# Design review: a helical minibinder for a HicB family antitoxin

The starting design was an 80-residue, three-helix minibinder with no reliably predicted position on its target, the HicB family antitoxin of a Methylophaga sp. toxin-antitoxin system.

Target sequence: MSKYNVMNVGGYKAVVKYDPEIEMFRGEFVGLNGGADFYADDTGGLKLEAMKSLQIFLDSCRKRGIKPTKQFSGRFNVRISPSLHERLAITAESKGISINRLVEDVLDERVRA

Starting binder sequence: SNAAESDRLVRQIRELLAEYVKEYKGHGQGEKGLADRRASLARNQAKLAELFPEAPDMGDVIRLEVILERLEADKAELDQ

Here is the predicted structure of the unmutated complex.
Amino acid sequence: MSKYNVMNVGGYKAVVKYDPEIEMFRGEFVGLNGGADFYADDTGGLKLEAMKSLQIFLDSCRKRGIKPTKQFSGRFNVRISPSLHERLAITAESKGISINRLVEDVLDERVRA
Amino acid sequence: SNAAESDRLVRQIRELLAEYVKEYKGHGQGEKGLADRRASLARNQAKLAELFPEAPDMGDVIRLEVILERLEADKAELDQ
């Protein structure tokens, strides 16, 4: 059984892991202009605690006129080895797609799972 | 005793956060207003750095506020 690491709460994503120092599950939302951390004794309480924290976060954003989520353009720069760059170019050509599409497909599969 | 100390700390942090938000969004007018804003910002950044060694931004302030509100809510549930 794989670890439970990602959950959806109120249209937002959170990552969860067990924190042995406090003997609780700790959750953190991702992509927020801030944070809405939450804690639960067991997996059964995670969603309720996440909703409580998320609501306070959203209320704070509304009061301040701040968008809850960060804006991502989908553009970023990476540095990779020349040999990897070459392999990507060859693979993309063999599949009849652009390097950009190949990279997006691979990354999407990797971070989804 | 720990409950009383916790309440005092939460109040101090709320006051500091309120001042920080005013400075972050505040607009001084004229040269005096700008100088006052700069001095207040530096003072509030120093206070927040004592609680958070890394330099906070508005996202950090909001994250801290959520933590404090949750702590107060959890404490209220325990006091029933």

All structures and binding outcomes here were computed, and none was checked by experiment.

## Round 1: M58H/R63N/R70H

Binder Met58, Arg63 and Arg70, all in helix 3, had no assignable partners. Replacing them was predicted to weaken binding. The variant also lacked a dependable placement, so contacts could not explain the result.

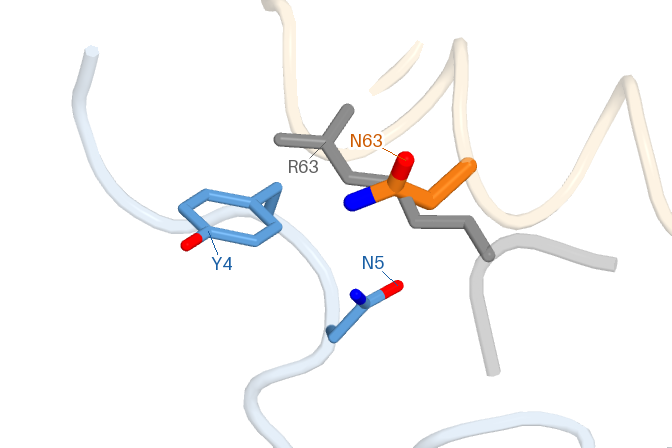
R63N near target Tyr4 and Asn5, with the old binder overlaid on the new pose, the old side chain gray, the new one orange and target residues blue. Throughout, dashed lines are the polar contacts of just the one model drawn; only those that persist from model to model count as bonds in the text.

## Round 2: I62A/E65A/R70M

Again from the start, binder Ile62 and Glu65 were trimmed to alanine and Arg70 became uncharged methionine. A weaker binder was expected, and its position remained uncertain.

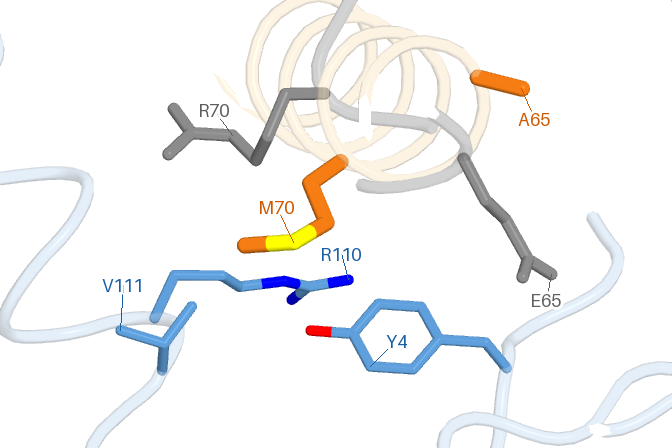
R70M and E65A near target Tyr4, Arg110 and Val111, with the old binder overlaid on the new pose.

## Round 3: E65K/V66P/R70Q

These mutations reversed the charge of binder Glu65, replaced Val66 with proline and neutralized Arg70. Predicted binding weakened. Proline may have disturbed helix 3, but there was no reliable interface to inspect.

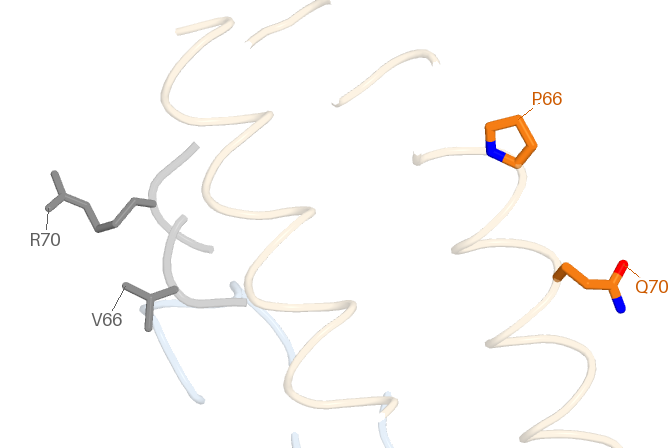
R70Q and V66P, with the old binder overlaid on the new pose and no target residue nearby.

## Round 4: R63K/E69V/E77Q

Helix 3 lost two acidic residues and exchanged Arg63 for lysine. This was expected to be a weaker binder than the start, and it too found no definite site.

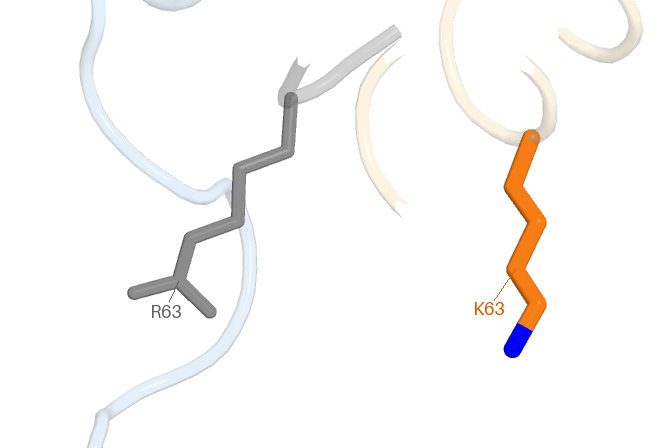
R63K, with the old binder overlaid on the new pose and no target residue in range.

## Round 5: G59N/R63P/E65N

Binder Gly59 and Glu65 became asparagine, and Arg63 became proline. The set was predicted to weaken binding. Helix disruption was again plausible, though the placement stayed unresolved.

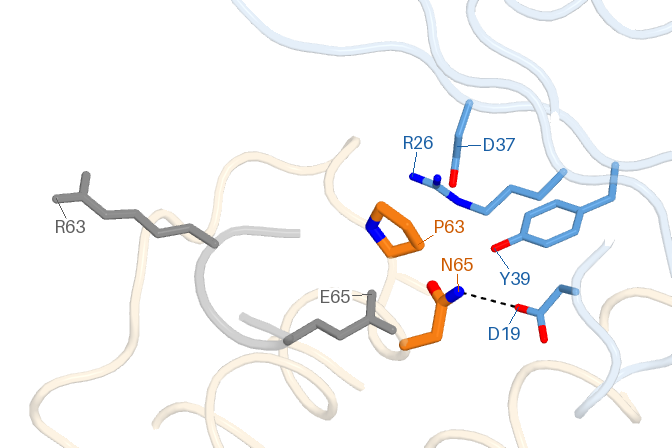
R63P and E65N near target Asp19, Arg26, Asp37 and Tyr39, with the old binder overlaid on the new pose.

## Round 6: R14Q/G28K/A35E

This round changed Arg14 and Gly28 in helix 1 and Ala35 in helix 2 of the still unplaced starting binder. It was predicted to strengthen binding greatly, and all three mutations were carried forward.

The binder now had a defined position, with helix 3 against the target helix bearing Ile56 and Phe57, and helix 2 against target Ile22 and Tyr39. None of the new residues touched the target consistently. The benefit was perhaps indirect, for example a helix stabilized by replacing glycine, but no single mutation could be credited.

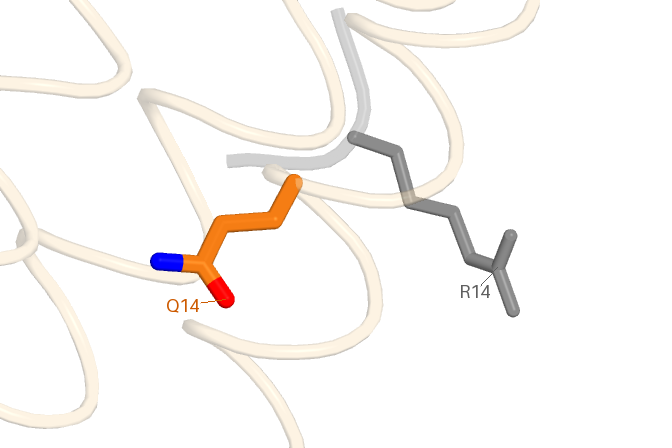
R14Q, with the old binder overlaid on the new pose and no target residue close enough to draw.

## Round 7: N44Y/K47M/R63S

Binder Asn44 had rested against target Ile22 and hydrogen-bonded to Tyr39, while binder Lys47 had no regular partner. Binder Arg63 had formed salt bridges with target Glu28 and Asp37, close to the like-charged Arg26. The variant was expected to be a weaker binder than the best design so far.

The binder shifted, its Tyr44 lost contact and its Met47 reached target Tyr39. Binder Ser63 hydrogen-bonded to the backbone of target Gly35. These gains probably failed to offset the lost polar contacts.

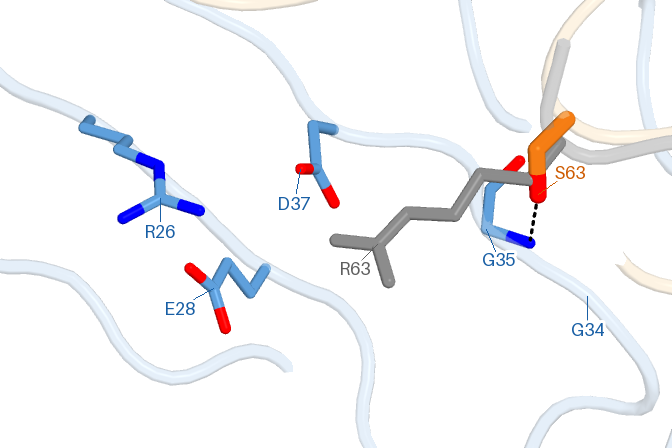
R63S beside target Arg26, Glu28, Gly35 and Asp37.

## Round 8: E5Q/G59R/V66L

Binder Val66 had nestled among target Ala36, Ser53, Ile56 and Phe57. Binder Gly59 had grazed the target's Asn33–Gly35 loop, and binder Glu5 had no lasting contact. Predicted binding weakened sharply, and the defined placement disappeared. Larger side chains at 59 and 66 may have crowded a close fit.

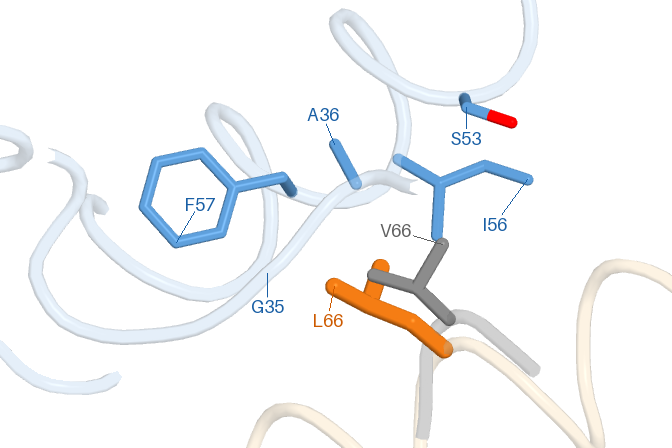
V66L among target Ala36, Ser53, Ile56 and Phe57.

## Round 9: L34K/R37H/V66I

Binder Val66 became isoleucine, alongside changes to helix 2 residues Leu34 and Arg37, which had both brushed target Asp41. A weaker binder was expected.

Binder His37 hydrogen-bonded to target Asp41, while binder Lys34 had no regular partner. Binder Ile66 kept only target Ile56 and Phe57, and binder Met58 lost target Arg64. Even one extra methyl group may have unsettled helix 3.

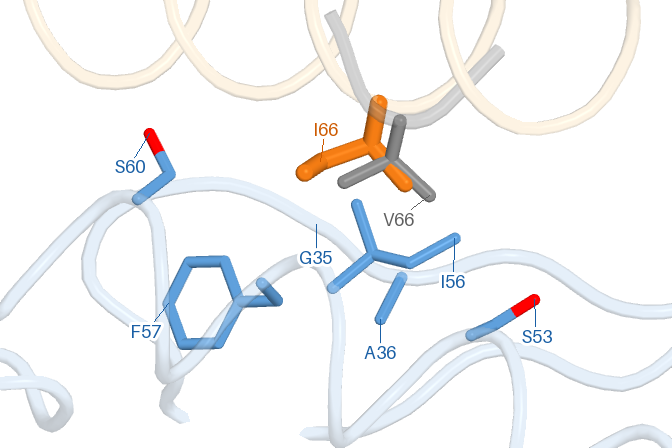
V66I among target Ala36, Ser53, Ile56 and Phe57.

## Round 10: E5Q/S40L/R70A

Binder Arg70 had formed a salt bridge with target Glu49, hydrogen-bonded to its backbone and to Ser53, and lain against Lys52 and Ile56. Binder Ser40 had touched target Ile22, whereas binder Glu5 was unengaged. The mutations were predicted to weaken binding greatly, leaving no reliable placement. Alanine's inability to supply arginine's polar network was a likely contributor.

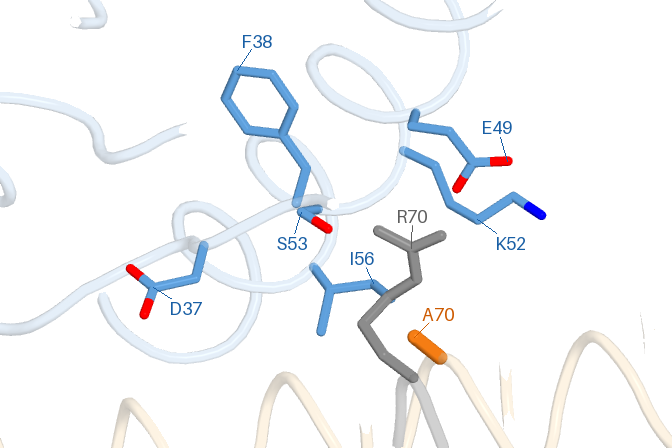
R70A beside target Glu49, Lys52, Ser53 and Ile56.

## Round 11: E5V/M58P/G59S

Binder Met58, which had leaned on target Arg64 and Ile66, was mutated along with binder Glu5 and the loop-facing Gly59. The result was expected to be a much weaker binder. No definite interface remained, perhaps because proline removed methionine's packing and serine crowded the target loop.

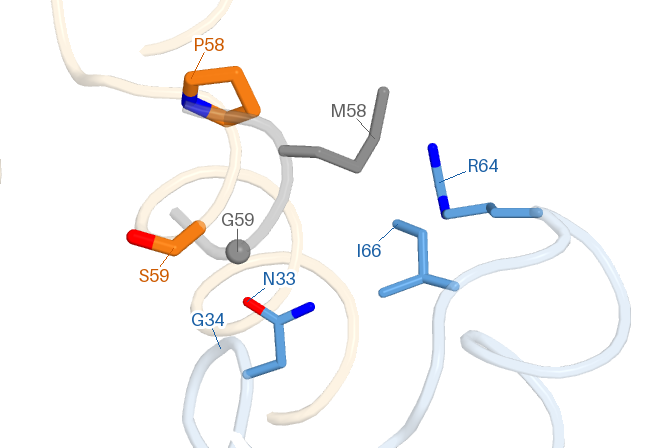
G59S and M58P beside target Asn33, Gly34, Arg64 and Ile66.

## Round 12: L48Y/E65L/E77N

Binder Glu65 had hydrogen-bonded to target Ser60 and paired with target Arg64. Binder Leu48 had skimmed target Arg26, Asp37 and Tyr39, and binder Glu77 had no consistent partner. Predicted binding fell steeply, and the position became uncertain. Losing glutamate's polar contacts was a plausible cause, as was tyrosine's added bulk.

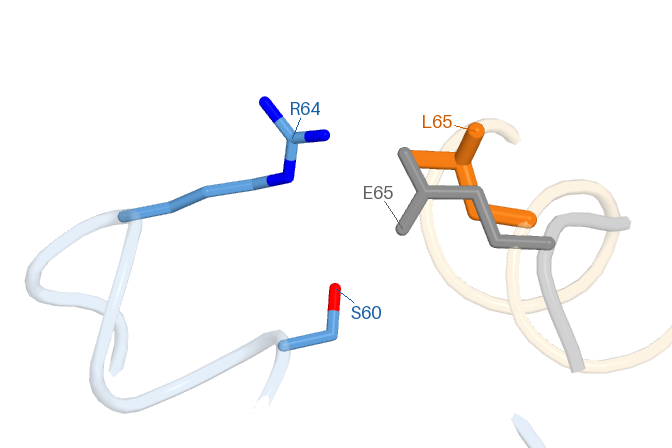
E65L beside target Ser60 and Arg64.

## Round 13: H27G/L64A/E69K

Of these binder residues, only Glu69 had held a steady contact, with target Ile56. The set was predicted to weaken binding.

Binder Lys69 kept that contact but approached the like-charged target Lys63. The binder shifted, gaining helix 1 contacts with target Met24 and Tyr39 while losing helix 2 contacts with Tyr39 and the packing of binder Met58 against target Arg64. The contacts did not single out a cause, though binder Gly27 and Ala64 may have loosened the fold.

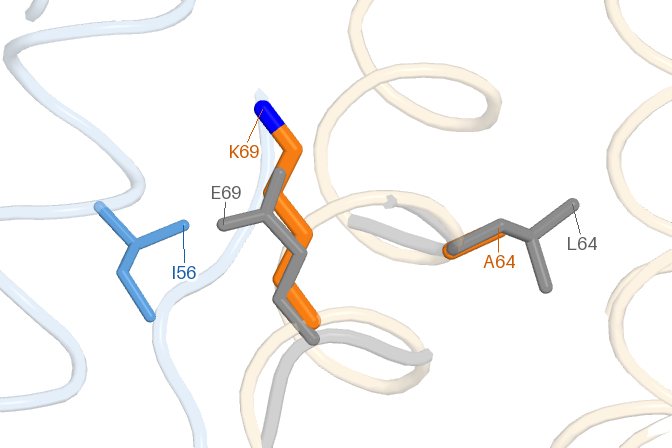
E69K and L64A with target Ile56.

## Round 14: Q45E/R63L/R70Y

Both salt-bridging binder arginines, Arg63 and Arg70, were replaced together with Gln45, which had touched target Tyr39. A far weaker binder was expected, and it could not be placed reliably. Leucine and tyrosine probably suited the target's acidic groups poorly.

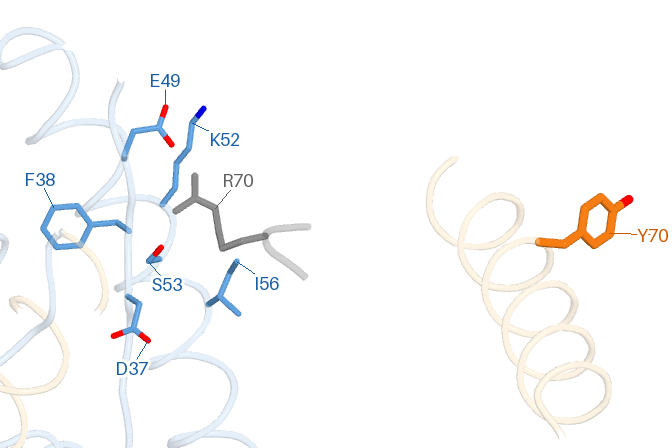
R70Y near target Glu49, Lys52, Ser53 and Ile56, with the variant overlaid on the earlier pose.

## Round 15: I62T/R63K/V66G

Binder Ile62 had packed against target Phe57 and Arg64, next to the patch covered by binder Val66. Both were made smaller, and the salt-bridging Arg63 became lysine. This was predicted to weaken binding severely, and no clear placement survived. Since lysine preserved the charge, lost hydrophobic packing seemed the likelier explanation.

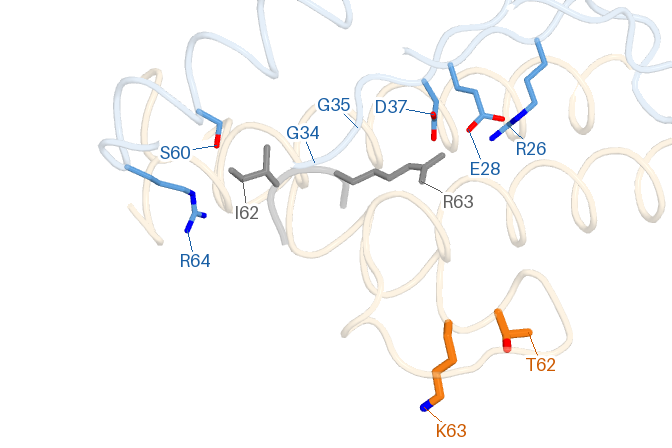
R63K and I62T near target Arg26, Glu28, Asp37 and Arg64, with the variant overlaid on the earlier pose.

## Round 16: E15R/R63H/E69K

Binder Glu15 had no regular partner, and binder Glu69 had touched target Ile56. Binder Arg63 had bridged target Glu28 and Asp37 beside target Arg26. The mutations were predicted to strengthen binding greatly and were kept.

Binder His63 lay against target Gly34 and Gly35 and hydrogen-bonded to Asp37. The binder shifted, so that its Gln14 hydrogen-bonded to target Glu28 and its Leu17 met target Asp37 and Tyr39. Helix 2 gave up contacts with Tyr39, and binder Val66 lost target Ser53. Binder Arg15 made no lasting contact, and Lys69 again sat by target Ile56 and Lys63.

Histidine may have eased repulsion from target Arg26 while holding Asp37, which serine had not held. However, no mutation was tested alone, and E69K had also accompanied a predicted loss in round 13.

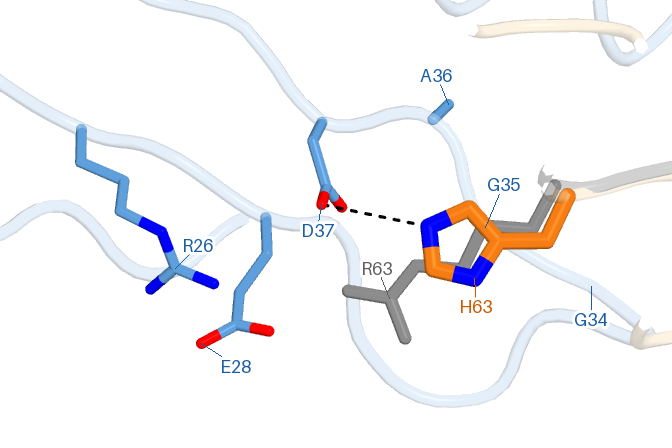
R63H beside target Arg26, Glu28, Gly34, Gly35 and Asp37.

## The final design and what the target wants

The best design overall came from round 16 and carried R14Q/E15R/G28K/A35E/R63H/E69K. It had a confidently modelled interface and was expected to be a much stronger binder than the start.

Final binder sequence: SNAAESDRLVRQIQRLLAEYVKEYKGHKQGEKGLEDRRASLARNQAKLAELFPEAPDMGDVIHLEVILKRLEADKAELDQ

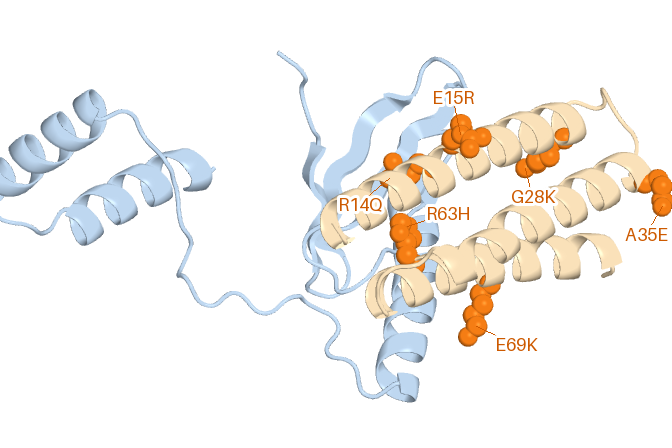
The final complex, with the target pale blue, the binder pale orange and side chains that differ from the start as orange spheres.

The predictions favored a hydrophobic stripe on binder helix 3, formed by Met58, Ile62 and a compact Val66, covering target Ala36, Ile56, Phe57, Arg64 and Ile66. Charged residues flanked it, with binder Glu65 pairing with target Arg64 and binder Arg70 with target Glu49. At binder position 63, the best design used histidine to fit the target's glycine loop and reach Asp37.

Helix 1 supplied the rest. Binder Leu17, Val21 and Lys22 covered the target's Ile22, Met24 and Tyr39 patch, while binder Gln14 and Lys25 made polar contacts with target Glu28 and Glu23, respectively.

The predictions disfavored sets that put proline in helix 3, enlarged binder Gly59, shrank Ile62, resized Val66, or removed Glu65 or Arg70. Because every round combined three mutations, these single-position preferences remained inferences.